# Minibinder variants against a prophage protein

Target, a prophage protein: MEIINMKTIAYQTIKSIADIKLVTTSYPDTFTVYPVAIYSTQHKSHFRDSDMNELLTKWTITIDLFLDQGSLTGITNQLIAKFSAMGFSNDVGDENLSGISRVFIKFTGIVDNAMNRVYEK

Starting binder: MRFSDYSKDERKAIIESLELFRDLVREARAEGQKESSDELRILMNIRRFLENKFDKDDPEVLELLKSYFN

Folding the sequences together gives this model.
Amino acid sequence: MEIINMKTIAYQTIKSIADIKLVTTSYPDTFTVYPVAIYSTQHKSHFRDSDMNELLTKWTITIDLFLDQGSLTGITNQLIAKFSAMGFSNDVGDENLSGISRVFIKFTGIVDNAMNRVYEK
Amino acid sequence: MRFSDYSKDERKAIIESLELFRDLVREARAEGQKESSDELRILMNIRRFLENKFDKDDPEVLELLKSYFN
């Protein structure tokens, strides 16, 4: 049984937010486009059945948001709502880096590869 | 809980996710792919979220389920 590829799903979800101008997996040497989302994913087997099918996968999706002027609150709330609907819990931090707003979001969930549900950790 | 208890941004985010994954499933079908795509699995998870998070008789949720799943 194939696992759900949350890296692709996360990309599509983040990209669907029109206010985000760039979605990437690499921090640029120079930030020239705002708002920008840099994300990464990690996963680990959480449960396998007696035939060694990975039925449950634990995924961690991290998103680092940067904005040069204004507020990231709307984008953050939209991301939380979208990933919460998929079953992910979240942890959010923010800071200001010399006038640049930064929000860091860590989404964690247990994904049911048999099309049943995503579990919160 | 009522869907109207969500903010405007939260409601918009949910509806956009339904449209996104429905459209991705339709594109996959047009290309001859099997219906057990990752996007279909996520769409079904959002359905379960709507059914479990909000009151069973919420008219806005019932309309969303009708619109996106039948």

All structures and outcomes described here were computed predictions, and none was confirmed by experiment.

## 1. S17E

The first candidate carried S17E in binder helix 1, where the serine only grazed target K82. It ranked far worse than the starting design, which remained the incumbent. No reliable binding pose emerged. Glutamate could in principle pair with lysine, but there may have been too little room for it here.

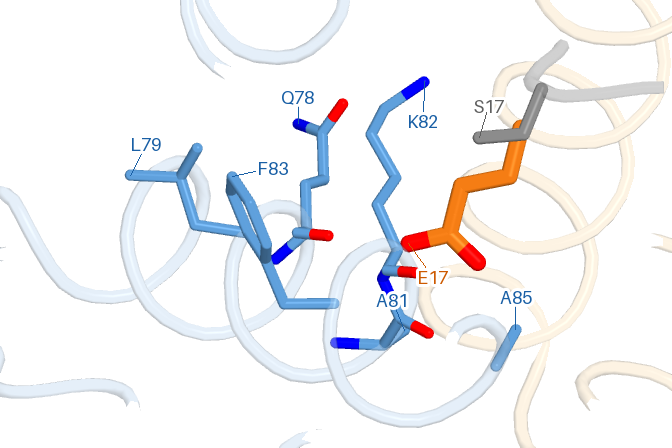
S17E laid onto the incumbent's pose, with the old side chain gray, the new one orange and target residues, including Q78, K82 and A85, blue. These views use one predicted model apiece and draw its polar contacts as dashes; the text counts only contacts that most of the models share.

## 2. R47K and F49Y

In helix 2, R47K changed a residue without a lasting target contact, and F49Y one that rested against target S84 and A85. Predicted binding was weaker, and the binder could not be placed with confidence. The added hydroxyl may have crowded the target helix, although this candidate did not separate the edits.

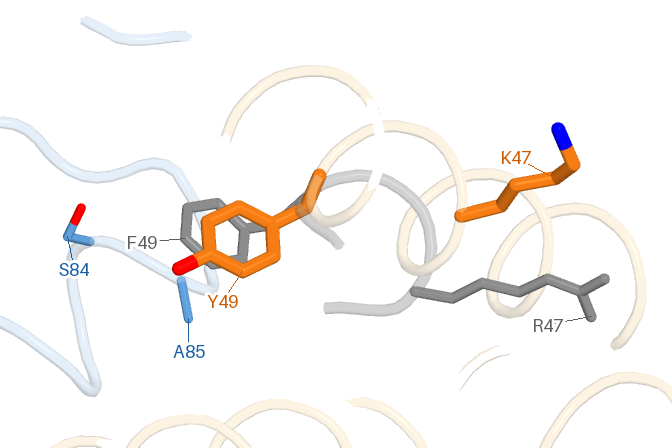
F49Y and R47K, with target S84 and A85.

## 3. D9L and E10D

D9L and E10D altered neighbors in helix 1, where D9 brushed target Q78 and E10 lay against target A81. The pair ranked worse and left the pose uncertain. Losing the charge at position 9 or shortening the reach at position 10 could each have been responsible.

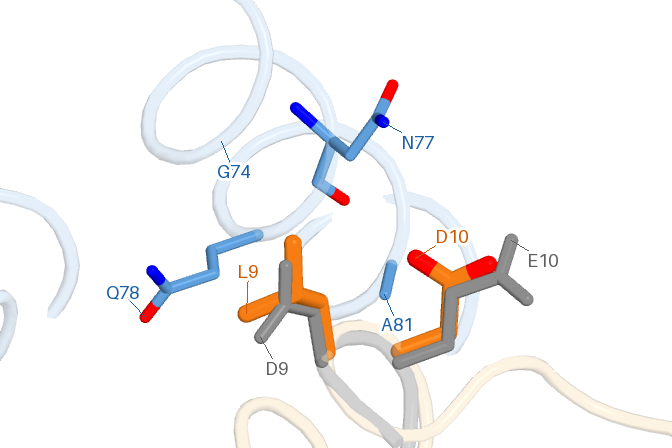
D9L and E10D laid onto the incumbent's pose, beside target G74, N77, Q78 and A81.

## 4. E39P

E39P replaced a glutamate near the start of helix 2 that lightly touched target I9. This candidate was expected to be a much stronger binder and became the incumbent. Proline touched I9 just as lightly, so the contacts did not explain the gain. It often suits the first turn of a helix and may have steadied this one.

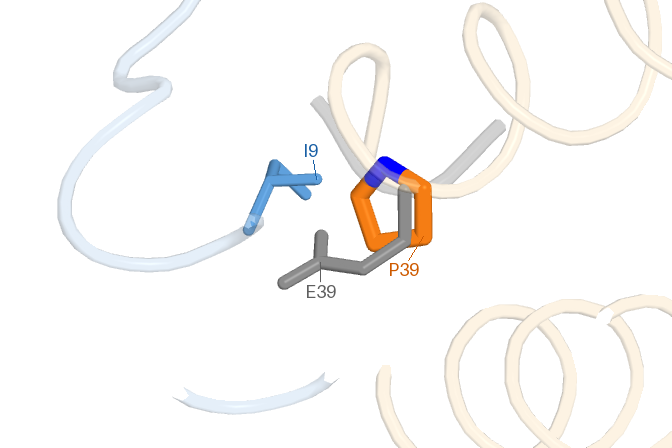
E39P beside target I9.

## 5. L40E

L40E put a charge in place of a helix 2 leucine that had no consistent partner on the target. The candidate ranked better, and the edit was kept. Binder E40 now lay against target M115, as did binder S36 in the loop. A polar side chain may have suited this edge of the interface better than a hydrophobic one.

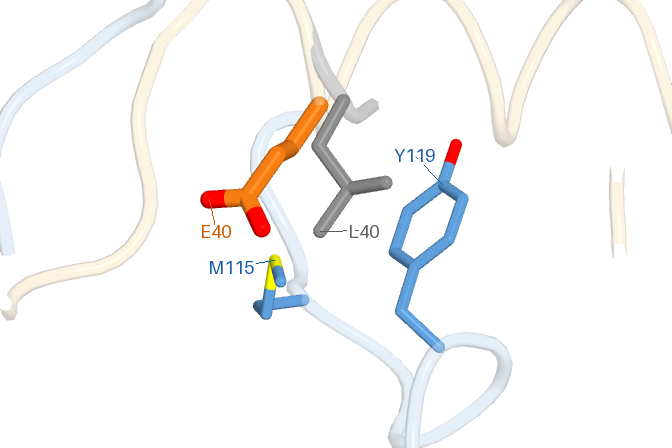
L40E with target M115 and Y119.

## 6. D9E

D9E lengthened an aspartate that, in the incumbent, had no stable target contact. Predicted binding was stronger, so the edit was carried forward. E9 reached target G74 and Q78 and hydrogen-bonded to N77, while binder S36 lost touch with target M115. The extra methylene probably brought the same acidic group within range of the target helix.

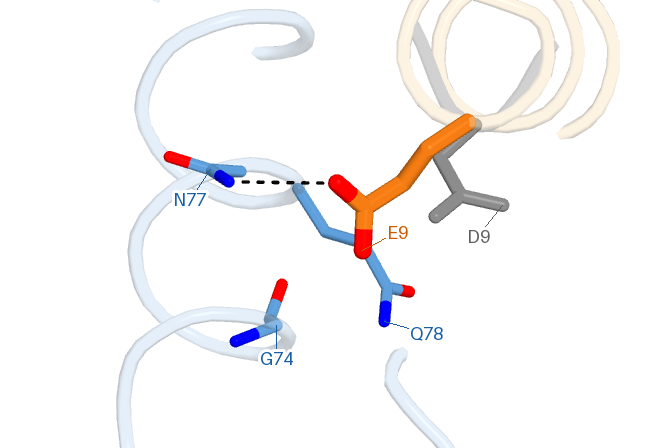
D9E with target G74, N77 and Q78.

## 7. A13Q

A13Q enlarged a helix 1 alanine nestled against target Q78 and K82. The result ranked far worse than the incumbent, with no dependable pose. The two helices likely approached closely enough here to admit a methyl group but exclude glutamine.

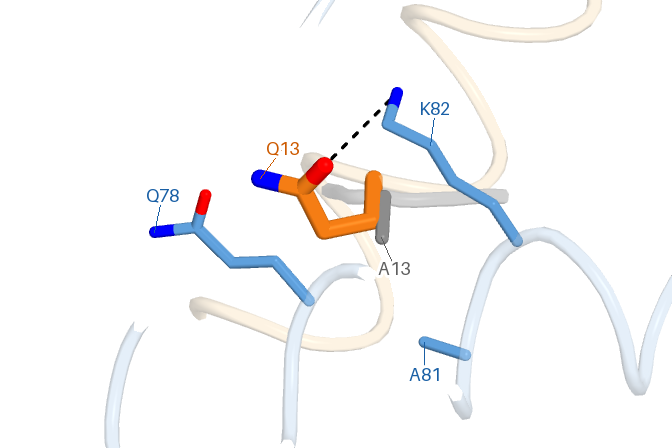
A13Q with target Q78, A81 and K82.

## 8. R22K

R22K kept the positive charge at a helix 1 position lacking any regular target contact. The candidate was expected to be a weaker binder. Lysine found no partner either, and binder L20 lost its contact with target Q12. A small shift of the helix was possible, but the cause remained unclear.

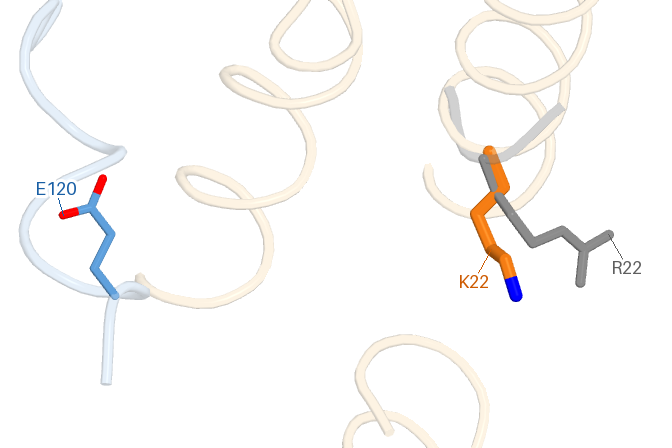
R22K with target E120.

## 9. F21P

F21P removed a helix 1 aromatic ring that sat against target I9 and M86. Predicted binding was much weaker, and the complex had no well-defined arrangement. Proline probably both sacrificed hydrophobic packing and disrupted the backbone hydrogen bonds in the middle of the helix.

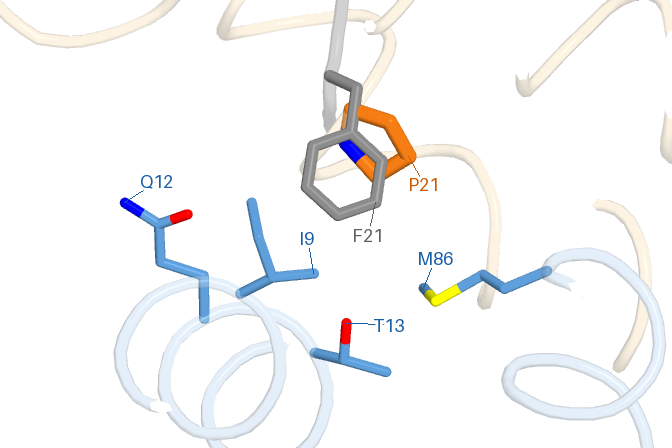
F21P laid onto the incumbent's pose, near target I9, Q12, T13 and M86.

## 10. E9N and I42Y

E9N replaced the glutamate that engaged target G74, N77 and Q78, while I42Y replaced a helix 2 isoleucine seated among target M6, I9 and M86. Together they ranked far worse. N9 made no lasting contact, whereas Y42 kept the isoleucine's partners and added target I4. Lost reach at position 9, a bulky polar ring in a hydrophobic patch, or both could have caused the drop.

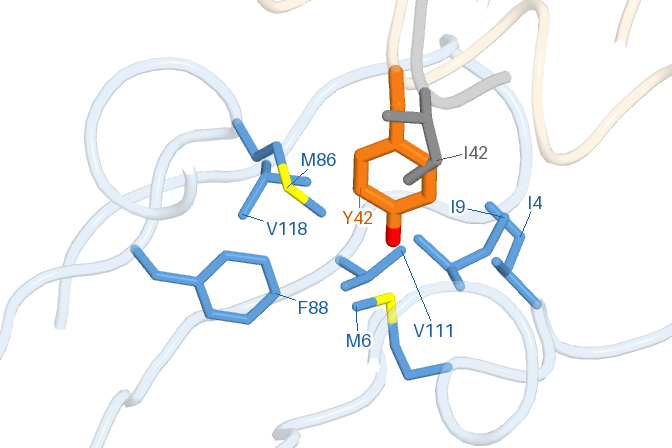
I42Y among target residues including I4, M6, I9 and M86.

## 11. E10W

With E10W, tryptophan replaced the glutamate resting on target A81. This candidate was expected to bind far more weakly, and its placement was unreliable. The rigid indole may have been too large to fit beside the target helix.

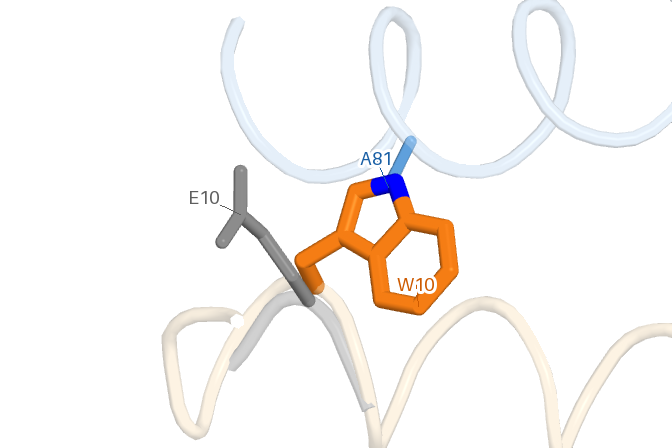
E10W laid onto the incumbent's pose, next to target A81.

## 12. F21L and E35W

F21L shrank the side chain covering target I9 and M86, and E35W changed a loop residue with no firm target contact. The candidate ranked far worse and gave no trustworthy pose. Leucine may have underfilled the space left by the ring, though the loop tryptophan could also have been at fault.

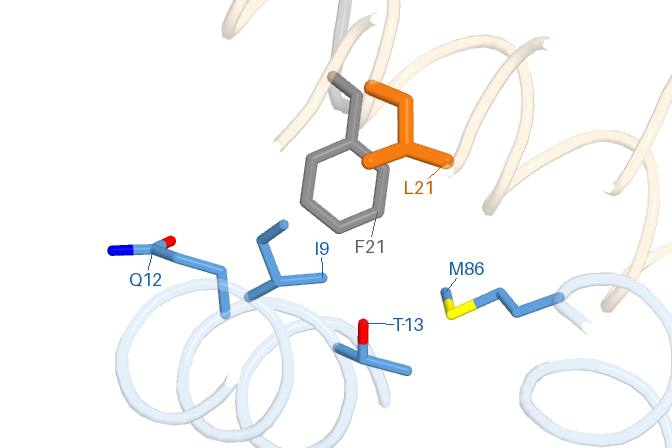
F21L with target I9, Q12, T13 and M86.

## 13. E16R

E16R reversed the charge of the helix 1 residue that formed a salt bridge with target K82. Predicted binding weakened sharply, and no convincing pose was found. The likely reason was that attraction to the lysine had become repulsion.

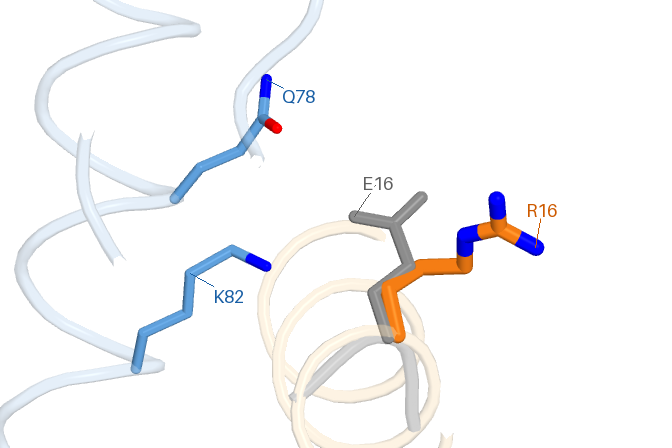
E16R laid onto the incumbent's pose, with target Q78 and K82.

## 14. R41E

R41E replaced a helix 2 arginine that hydrogen-bonded to the backbone of target E2 and leaned on target I4. It ranked far worse. E41 touched target I4 and N116, and binder R48 gained a hydrogen bond to the N116 backbone. Glutamate cannot donate a hydrogen bond as arginine does, and the new contacts apparently did not make up for the lost link to E2.

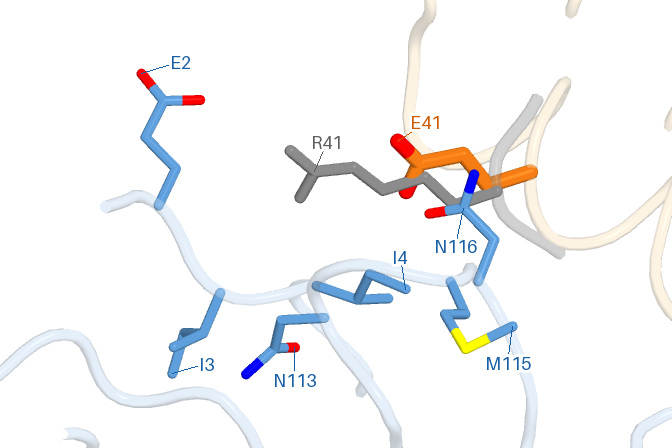
R41E with target residues including E2, I4 and N116.

## 15. E40W

E40W introduced a large aromatic group where the glutamate no longer held a steady target contact. The expected result was a weaker binder. W40 only skimmed target N116 and E120, and binder F49 lost contact with target S84. Like the original leucine, tryptophan probably added hydrophobic surface with little to bury it against.

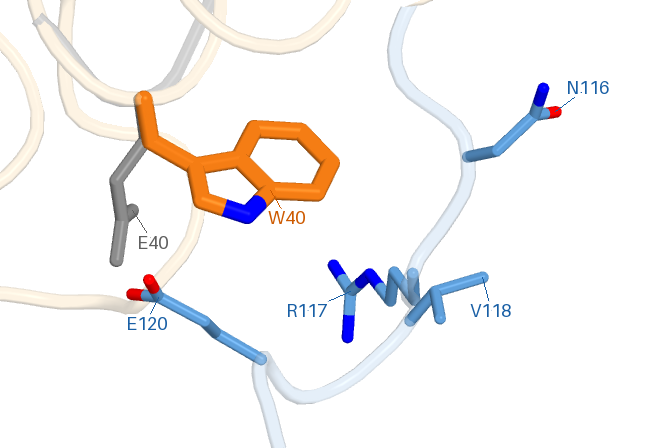
E40W with target N116, R117, V118 and E120.

## 16. I46T and N70E

I46T changed a helix 2 residue lying on target A85, and N70E changed the binder's last residue, which had no settled contact. Predicted binding was far weaker. T46 scarcely reached A85, and E70 remained unengaged. Reduced hydrophobic packing was a plausible cause, but neither edit was tested alone.

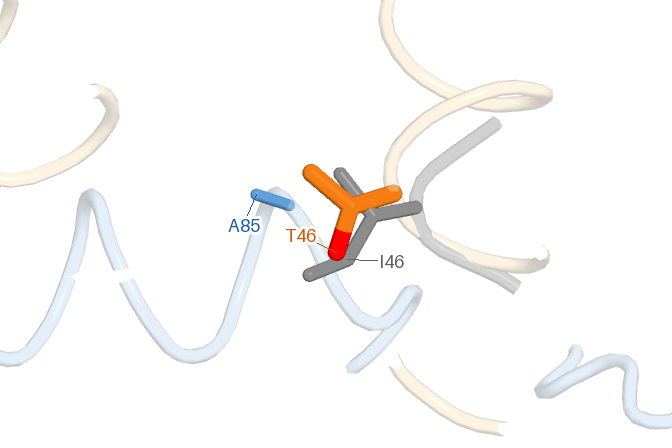
I46T beside target A85.

## 17. S36P and F49V

S36P altered a loop serine then without a stable partner, while F49V trimmed the side chain against target S84 and A85. The candidate ranked better and became the incumbent. P36 met target M115, and V49 retained A85. Binder I42 gained target I4, and binder N45 settled against target D112, hydrogen-bonding to its backbone. Meanwhile, binder E10, A13 and D38 lost contacts with target A81, Q78 and I9, respectively. This pattern suggested that the binder had reseated itself, helped by a stiffer loop, a smaller residue at position 49, or both.

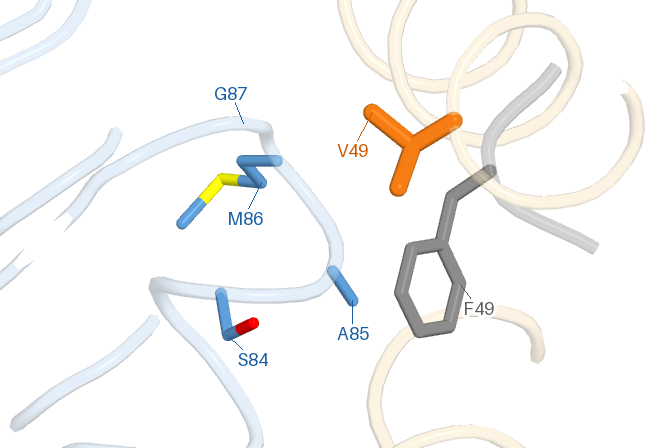
F49V with target S84, A85, M86 and G87.

## 18. R47K

R47K was tried alone, with the arginine still lacking a consistent target contact. Predicted binding was essentially unchanged, and the incumbent stayed. K47 was likewise unengaged, although binder E40 picked up target R117 and V118. This neutrality pointed to F49Y as the likelier problem in candidate 2, allowing for the different background.

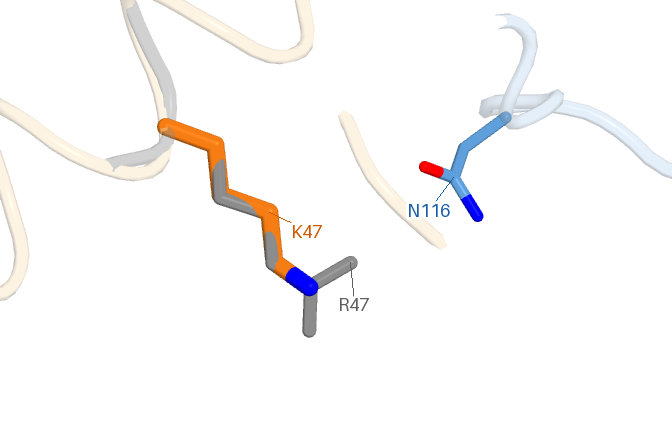
R47K with target N116.

## The final design and what the predictions favored

Candidate 17 was the best overall and ranked far better than the start. It carried D9E, S36P, E39P, L40E and F49V, and its interface was predicted with confidence.

Final binder: MRFSDYSKEERKAIIESLELFRDLVREARAEGQKEPSDPERILMNIRRVLENKFDKDDPEVLELLKSYFN

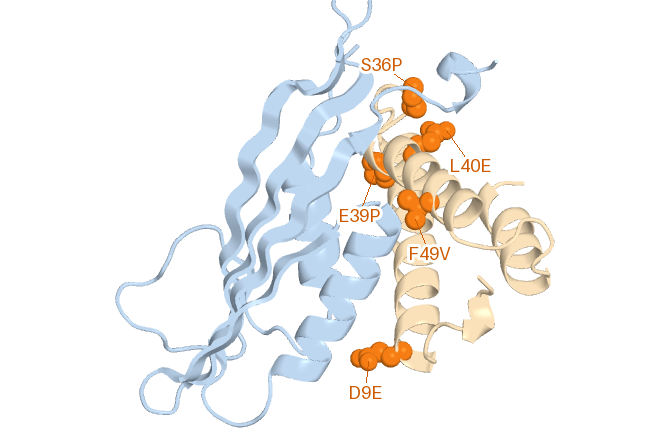
The final complex, with the target pale blue, the binder pale orange and side chains that differ from the start as orange spheres.

The predictions favored a hydrophobic center, with binder F21 over target I9 and M86, binder I42 among target I4, M6, I9 and M86, and binder I46 on target M86. Around it, binder L24 met target Q12, binder V49 met target A85, and binder P36 and M44 covered target M115.

The preferred polar anchors were an acid at binder position 16 for target K82 and an arginine at 41 for the backbones of target E2 and N113. In the final model, binder D38 also bonded to the backbone of target N5, binder N45 and R48 engaged target D112, and binder K53 bonded to target S84. Proline at binder position 39 gave the largest predicted gain, and glutamate was the best residue tried at both 9 and 40.

The predictions argued against more bulk at binder positions 10, 13 and 17, charge reversal at 16 or 41, proline at 21, lysine at 22 and large hydrophobic residues at 40. Paired edits suggested, less firmly, avoiding leucine at 21, threonine at 46 and tyrosine at 42 or 49.